A nanobody against a DUF3224 domain-containing protein

The surface our binder covers is mostly β-strand, with loops along its edges. Methionines, isoleucines and leucines lie among a few polar side chains and stretches of exposed backbone.

The target is a DUF3224 domain-containing protein: MSHQASGTFTVSITPVPPAEGAAADLHGRMTLSKTFHGGLTGTGEGEMLGSMGPNQSGAYVAMERVRGALDGHEGTFLLVHRGIMDRGAQDLSITVVPGSGTGALEGLVGVFHLTIADGEHRYVLDYTLPAE

We start from this nanobody, numbered sequentially along its chain: QVQLVESGGGLVQPRGSLRLSCAASGFTSDFFYMSWYRQAPGKEREMVSTISSNRGSTNYSDSVKGRFTISRDNAKNTVYLHMNSLKPEDTAVYYCNARGPEFNPWGQGTQVTVSS

The predicted pose of the binder on its target:
């Protein structure tokens, strides 16, 4: 049985300083920290690698751990992110990592949809949990 | 918390100059595309200029090429728009924007008015 949880989140993104002795830099490293409101409540903490090139084009990946409750089901899970920016347009995939759910979220499967409008971050998480 | 704060707007004579500032807090702007947009009354918001911090690449709309210059000061975490040879059609609210991985904050805007 599929479900939807929706809401908003706030986010902070902090660059990670390059390692001592780093040579040419292929990409930047960042940490992210989120606070979720709505159907998903709690926090997200993660790490991101990105390469931002000319003409608003680039790519990034991230791994994020969410800790909290999804429609009242408490636990943790991981989100894997892949984003491509092409001349300002963003093609973004965020998916629950299979097998990553803990607690009441064991067996969680889902896709996380993000919309950014007027500086506000909105989400819809389409998900399933085992019938038990 | 992430903020972008614009300043430097005002009333200016045609062919005059003005410098807008966008101070970033809560993130380091050198990992994002920093842009200036503008919106005149009754018109849609349009891109004016963009700077990529990773490679220093800049872009300008055709209407401002040769007259406006975008720049940045990493020590102050601030992006500037240097506007020269201003025309009445440059009258608008100017907005600062950052765009990057899953993050697209906007400032509140600063008014620029060019009149004779």
């Amino acid at each position: 049985m599929s479900h939807q949880a929706s809401g908003t989140f706030t986010v902070s993104i902090t660059p990670v300083p390059p390692a001592e002795g780093a040579a040419a830099d292929l990409h930047g490293r960042m940490t992210l920290s989120k606070t979720f409101h709505g159907g998903l409540t709690g926090t997200g903490e993660g790490e991101m690698l990105g390469s931002m090139g000319p003409n608003q084009s680039g790519a990034y990946v991230a791994m994020e751990r969410v800790r909290g409750a999804l429609d009242g089901h408490e636990g943790t899970f991981l989100l894997v992110h892949r984003g491509i920016m092409d001349r300002g347009a963003q093609d973004l995939s965020i998916t629950v990592v299979p097998g990553s759910g803990t607690g009441a979220l064991e067996g969680l499967v889902g896709v996380f949809h993000l919309t950014i409008a007027d500086g506000e971050h909105r989400y819809v998480l389409d998900y399933t949990l085992p019938a038990e | 918390q992430v903020q972008l704060v614009e300043s430097g707007g005002g009333l200016v004579q045609p062919r005059g100059s003005l410098r807008l500032s966008c101070a970033a807090s809560g993130f380091t702007s050198d990992f994002f595309y920093m842009s200036w947009y503008r919106q005149a009354p009754g018109k849609e918001r349009e891109m004016v200029s963009t700077i990529s911090s990773n490679r220093g690449s800049t872009n300008y709309s055709d209407s401002v090429k040769g007259r406006f210059t975008i720049s940045r000061d990493n020590a102050k975490n601030t992006v500037y728009l240097h506007m020269n040879s201003l025309k009445p059609e440059d009258t608008a609210v100017y907005y600062c924007n950052a765009r990057g991985p899953e993050f697209n904050p906007w400032g509140q805007g600063t008014q620029v008015t060019v009149s004779s």

Every structure and binding outcome here is predicted, and none is measured. Each variant is built on, and compared with, the best design so far, which we call the reference. Substitutions always belong to the binder.

Variant 1 carries Y33D, N54K and P101S. In CDR1, Y33 lies across target M52, Q56 and M85 and hydrogen-bonds to the backbone of target G53 and S57. In CDR2, N54 grazes target M52, while CDR3's P101 sits against target M48, M52 and Y60. Predicted binding against the reference: far worse. No reliable complex emerges. Stripping two rings from a methionine-rich surface may explain it, but we cannot separate the substitutions.

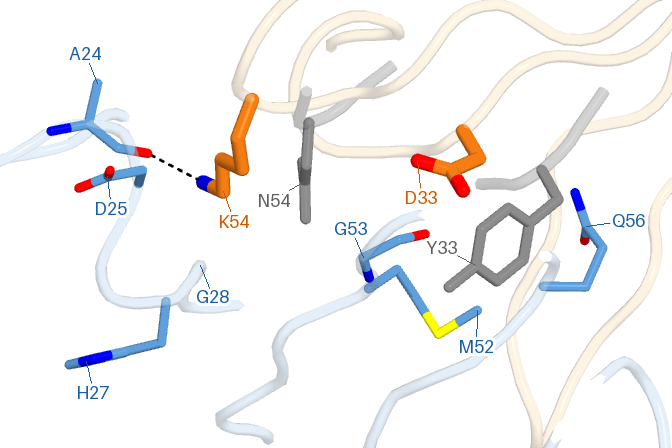
Y33D and N54K near target H27, M52 and Q56, with old side chains gray, new ones orange and target residues blue. Throughout, dashed lines are the polar contacts of just the one model drawn; some don't hold up in repeat predictions, and the text doesn't count them.

Variant 2 combines Y33W, R55G and N104D. Y33 has the contacts just described, R55 brushes target S51 and M52, and N104 rests on target I116. This binder is probably about as strong as the reference. W33 keeps target M52, Q56 and the G53 backbone bond, G55 makes no lasting contact, and D104 only skims I116. Another large aromatic seems acceptable at 33.

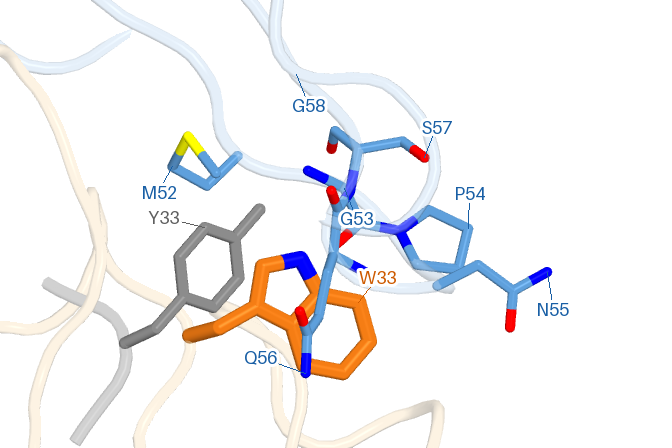
Y33W beside target M52, G53 and Q56.

Variant 3 brings F27L and E102P. F27 hardly reaches target I13. E102 forms a salt bridge with target K34, hydrogen-bonds to Y60, H81 and, through its backbone, H121, and lies against L92 and L114. If these go in, the forecast is impaired binding. The complex cannot be placed with confidence. Proline has neither a carboxylate nor a backbone NH, so I suspect E102P.

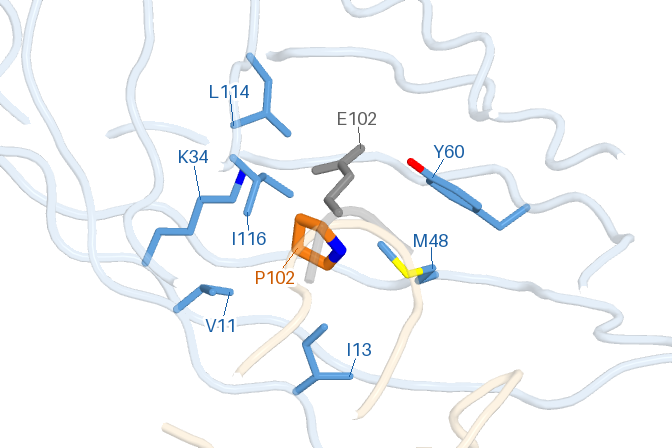
E102P, overlaid on the reference pose, near target K34, Y60 and L114.

Variant 4 pairs N54R with F103Q. N54 grazes target M52, and F103 lies on target V11, I13 and H121. The predicted comparison: better, so this becomes the reference. R54 reaches a target loop, leaning on H27 and hydrogen-bonding to the backbone of A24 and H27, while Q103 keeps only I13. Arginine's length and donor groups suit exposed carbonyls, which may outweigh the lost packing, though either substitution could contribute.

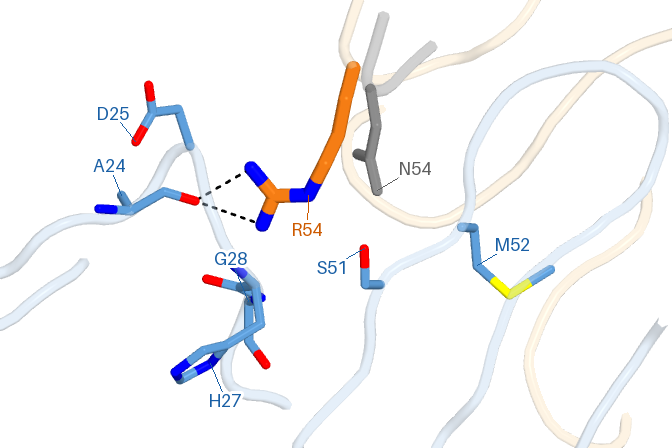
N54R beside target A24, H27 and M52.

Variant 5 has R54N and R99N. R54 holds that target loop, and R99 lies against target M85. With both replaced, we probably have a far weaker binder. No convincing pose appears. Asparagine may be too short for either job, but the starting design docks with N54, which casts suspicion on R99N.

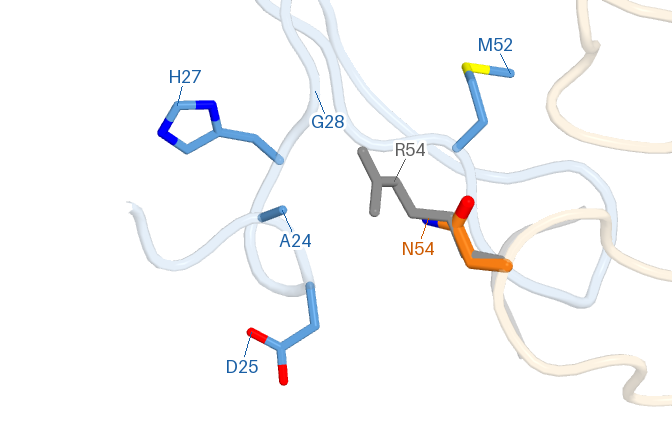
R54N, overlaid on the reference pose, near target A24 and H27.

Variant 6 introduces F31I and E102A. F31 covers target P15, G28 and M30, and E102 still engages target K34, Y60 and H81. The expected verdict is severe impairment. There is no dependable pose to inspect. Alanine cannot pair with lysine or accept side-chain hydrogen bonds, so the lost glutamate is again the likelier cause.

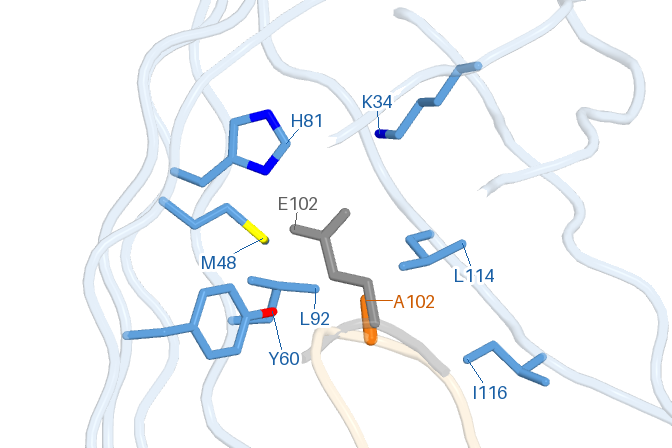
E102A, overlaid on the reference pose, near target K34, Y60 and H81.

Variant 7 makes D30S and S52I. D30 has no stable partner, and S52 just reaches target G53 and P54. Modelled against the reference: equivalent. S30 now meets target I13 and I52 meets target G53, while binder F31 lets go of target G28 and M30. The gains and losses may cancel.

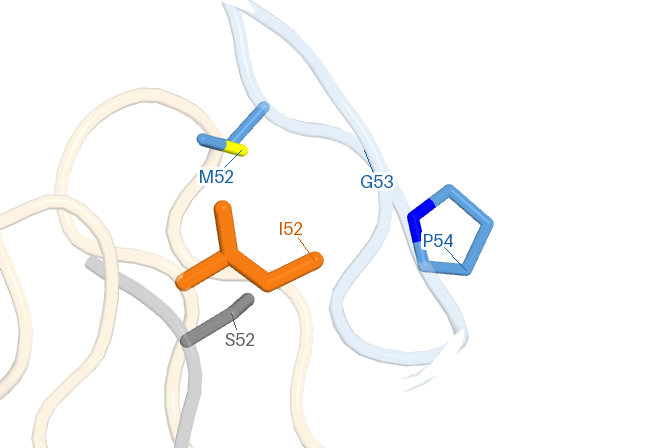
S52I beside target M52, G53 and P54.

Variant 8 combines D30S with Y33F. D30 is unengaged, and in this reference Y33 lies on target M52 and Q56. Binding is probably much the same. S30 touches target I13 and P15, and F33 keeps M52 and Q56 while adding M85. The tyrosine hydroxyl looks dispensable in this setting.

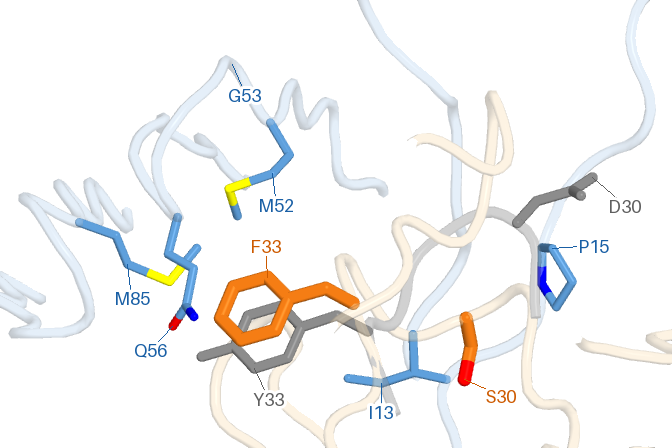
Y33F and D30S with target I13, P15, M52, Q56 and M85.

Variant 9 carries F31W and S57D. F31 covers target P15, G28 and M30, and binder S57 skims target P54. If we introduce both, the prediction is essentially no change. W31 trades target P15 for G50, and D57 settles against P54. There appears to be room for a larger ring at 31, without evident benefit.

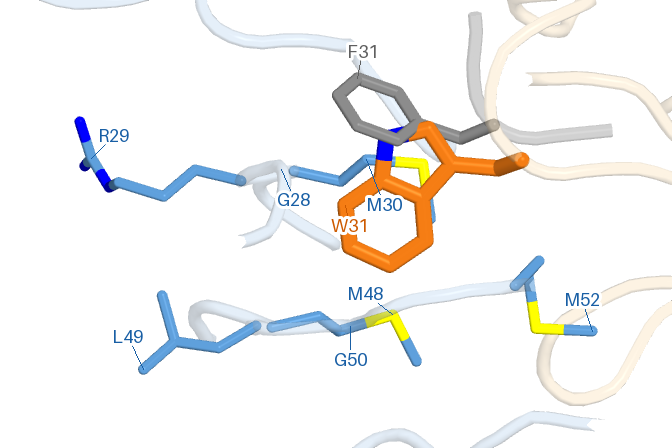
F31W beside target G28, M30 and G50.

Variant 10 brings F31H, Y33E and S52A. F31 lies on target P15, G28 and M30, Y33 on M52 and Q56, and S52 at the fringe of G53 and P54. The computed result against the reference: about equal. H31 keeps its partners and adds a hydrogen bond to the target's R29 backbone. E33 touches target M52 and bonds to the N55 and Q56 backbone, and A52 rests on G53 and P54. Binder R54 loses part of its grip on the loop. Polar contacts can apparently stand in for a ring at 33.

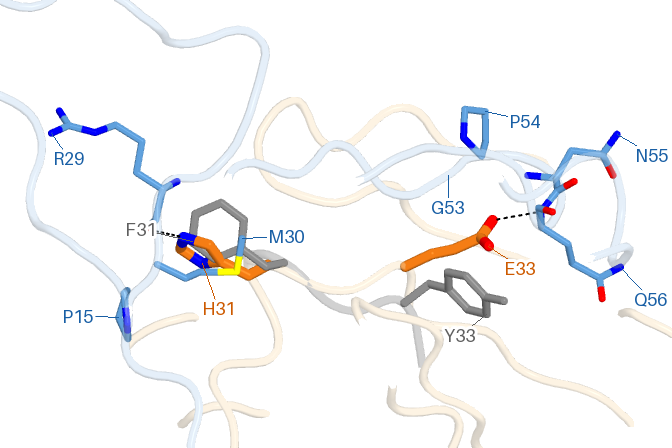
Y33E and F31H with target P15, R29, N55 and Q56.

Variant 11 combines S29E, D30S and S52I. Neither S29 nor D30 has a steady partner, and S52 skims target G53 and P54. This is probably a stronger binder, and it becomes the reference. E29 lies on target P15, S30 hydrogen-bonds to the I13 backbone, and I52 meets G53. Binder F27 also settles onto target T14 and P15. Only S29E separates this from variant 7, so it earns the credit in this background, perhaps because its longer side chain helps seat CDR1 along the strand.

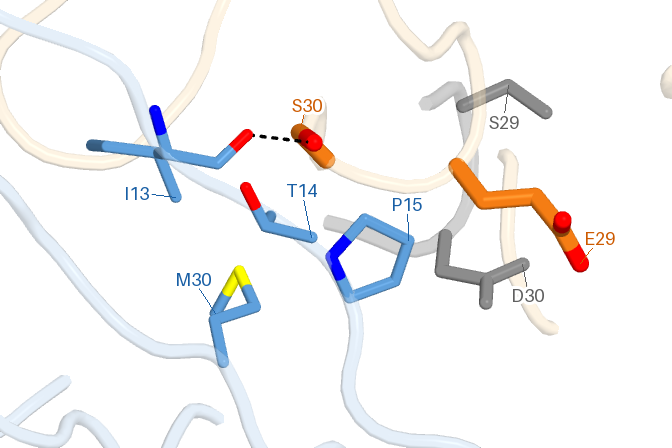
D30S and S29E, with the old binder overlaid on the new pose, beside target I13, T14 and P15.

Variant 12 has Y33T and P101H. Y33 lies on target M52 and Q56 and bonds to the G53 and S57 backbone, while P101 fits against target M30, M48 and Y60. The predicted verdict is heavy impairment. No trustworthy complex forms. As in variant 1, a short residue at 33 accompanies the loss of a proline that may shape CDR3, so either could be responsible.

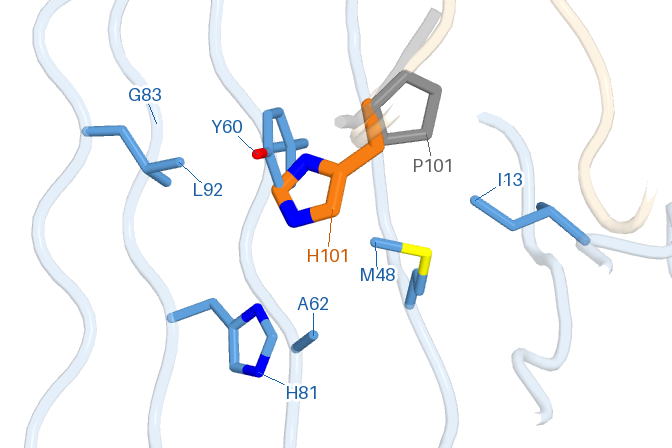
P101H, overlaid on the reference pose, near target M48, Y60 and H81.

Variant 13 makes E29W and E102I. E29 rests on target P15, and E102 is tied to target K34, Y60 and H81. Expected binding relative to the reference: far worse. The binder finds no clear pose. Isoleucine might suit the nearby leucines, but it cannot satisfy those polar partners, an explanation that also fits proline and alanine. W29 may add to the damage.

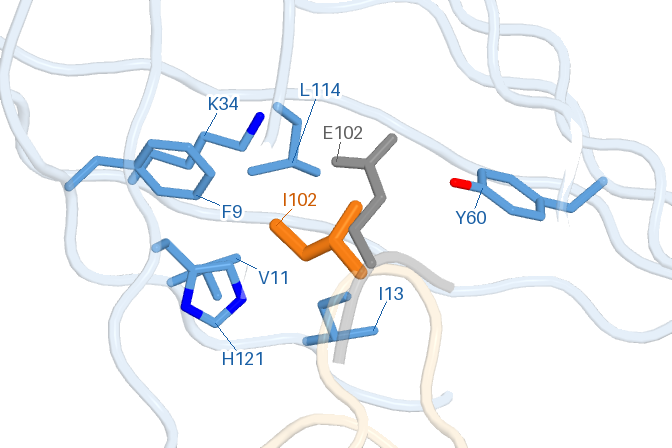
E102I, overlaid on the reference pose, near target K34, Y60 and L114.

Variant 14 introduces F27W and R54Y. F27 lies on target T14 and P15, and R54 now touches target G28 and bonds to the R29 backbone. Carrying these, the binder is probably much weaker. Its placement is uncertain. Tryptophan may crowd the strand, or tyrosine may be too rigid to follow the backbone as arginine does.

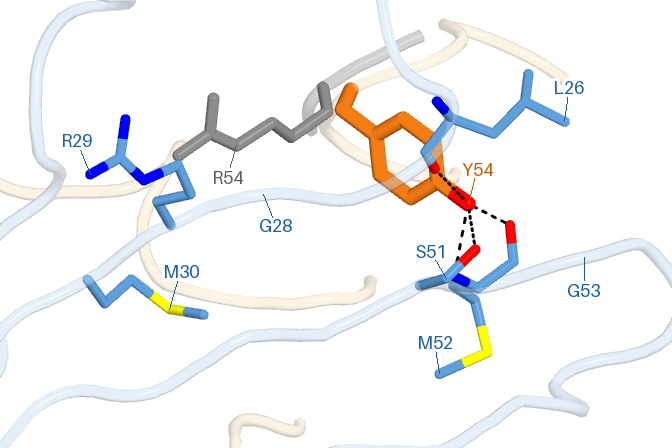
R54Y near target G28, R29 and M30.

Variant 15 pairs T28I with M34L. In the reference, neither CDR1 residue holds a steady contact with the target. With both introduced, the predicted verdict is improvement, and we carry them forward. The new side chains make no steady contact either, although binder R54 regains its bond to the target's H27 backbone. The contacts do not really explain this gain, which may reflect the loop's shape.

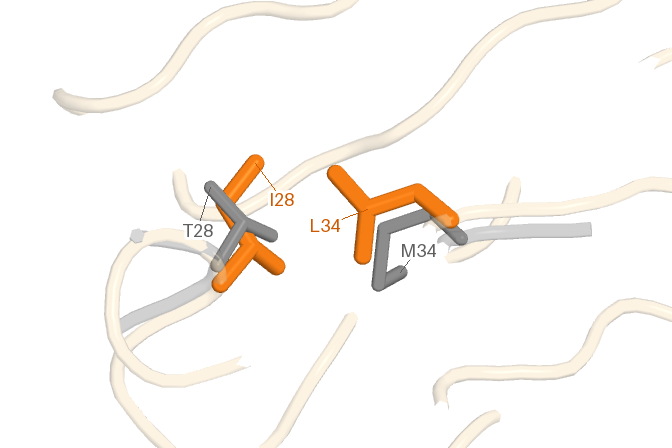
T28I and M34L, with no target residue close enough to draw.

Variant 16 carries Y33F and S57D. Y33 lies on target M52, Q56 and M85 and bonds to the backbone of target G53 and S57, while binder S57 is unengaged. The predicted comparison with the reference: worse. F33 keeps the packing without those hydrogen bonds, D57 finds no partner, and binder R54 loses its bond to target H27. Each substitution was tolerated in an earlier background, so the cost probably depends on context.

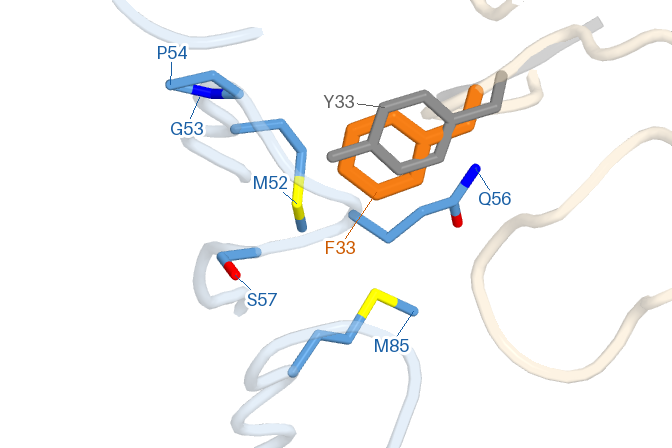
Y33F beside target M52, G53, S57 and M85.

The best design overall is variant 15, carrying T28I, S29E, D30S, M34L, S52I, N54R and F103Q. It is predicted to bind far better than the start, with moderate confidence in the interface.

Its sequence is: QVQLVESGGGLVQPRGSLRLSCAASGFIESFFYLSWYRQAPGKEREMVSTIISRRGSTNYSDSVKGRFTISRDNAKNTVYLHMNSLKPEDTAVYYCNARGPEQNPWGQGTQVTVSS

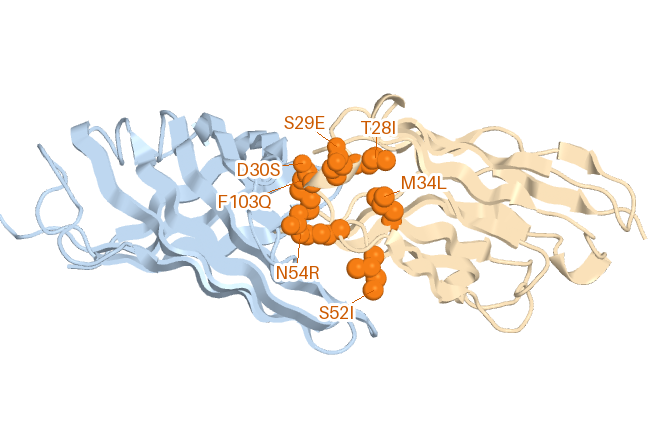
The final complex, with the target pale blue, the binder pale orange and side chains that differ from the start as orange spheres.

So what does this target want? The predictions favor a glutamate at binder position 102, meeting target K34, Y60 and H81. Beside it, they favor keeping the compact P101 against target M48 and Y60, and the long R99 against M85. In CDR1, binder F32 and Y33 cover the patch around target M52. Position 33 accepts other long or aromatic side chains, but tyrosine, which both packs and hydrogen-bonds, is the safest choice.

At the edges, the predictions favor binder F27, E29 and a small polar S30 along the target strand from I13 to P15, and a flexible donor, R54, reaching the backbone near target H27. Binder I28 and L34 appear to help indirectly, and position 31 tolerates several kinds of ring.

They argue against nonpolar residues at 102, short ones at 33 or 99, replacing P101, and combining W27 with Y54. Each of those warnings comes from variants with several substitutions, and the recurring one at 102 is the firmest.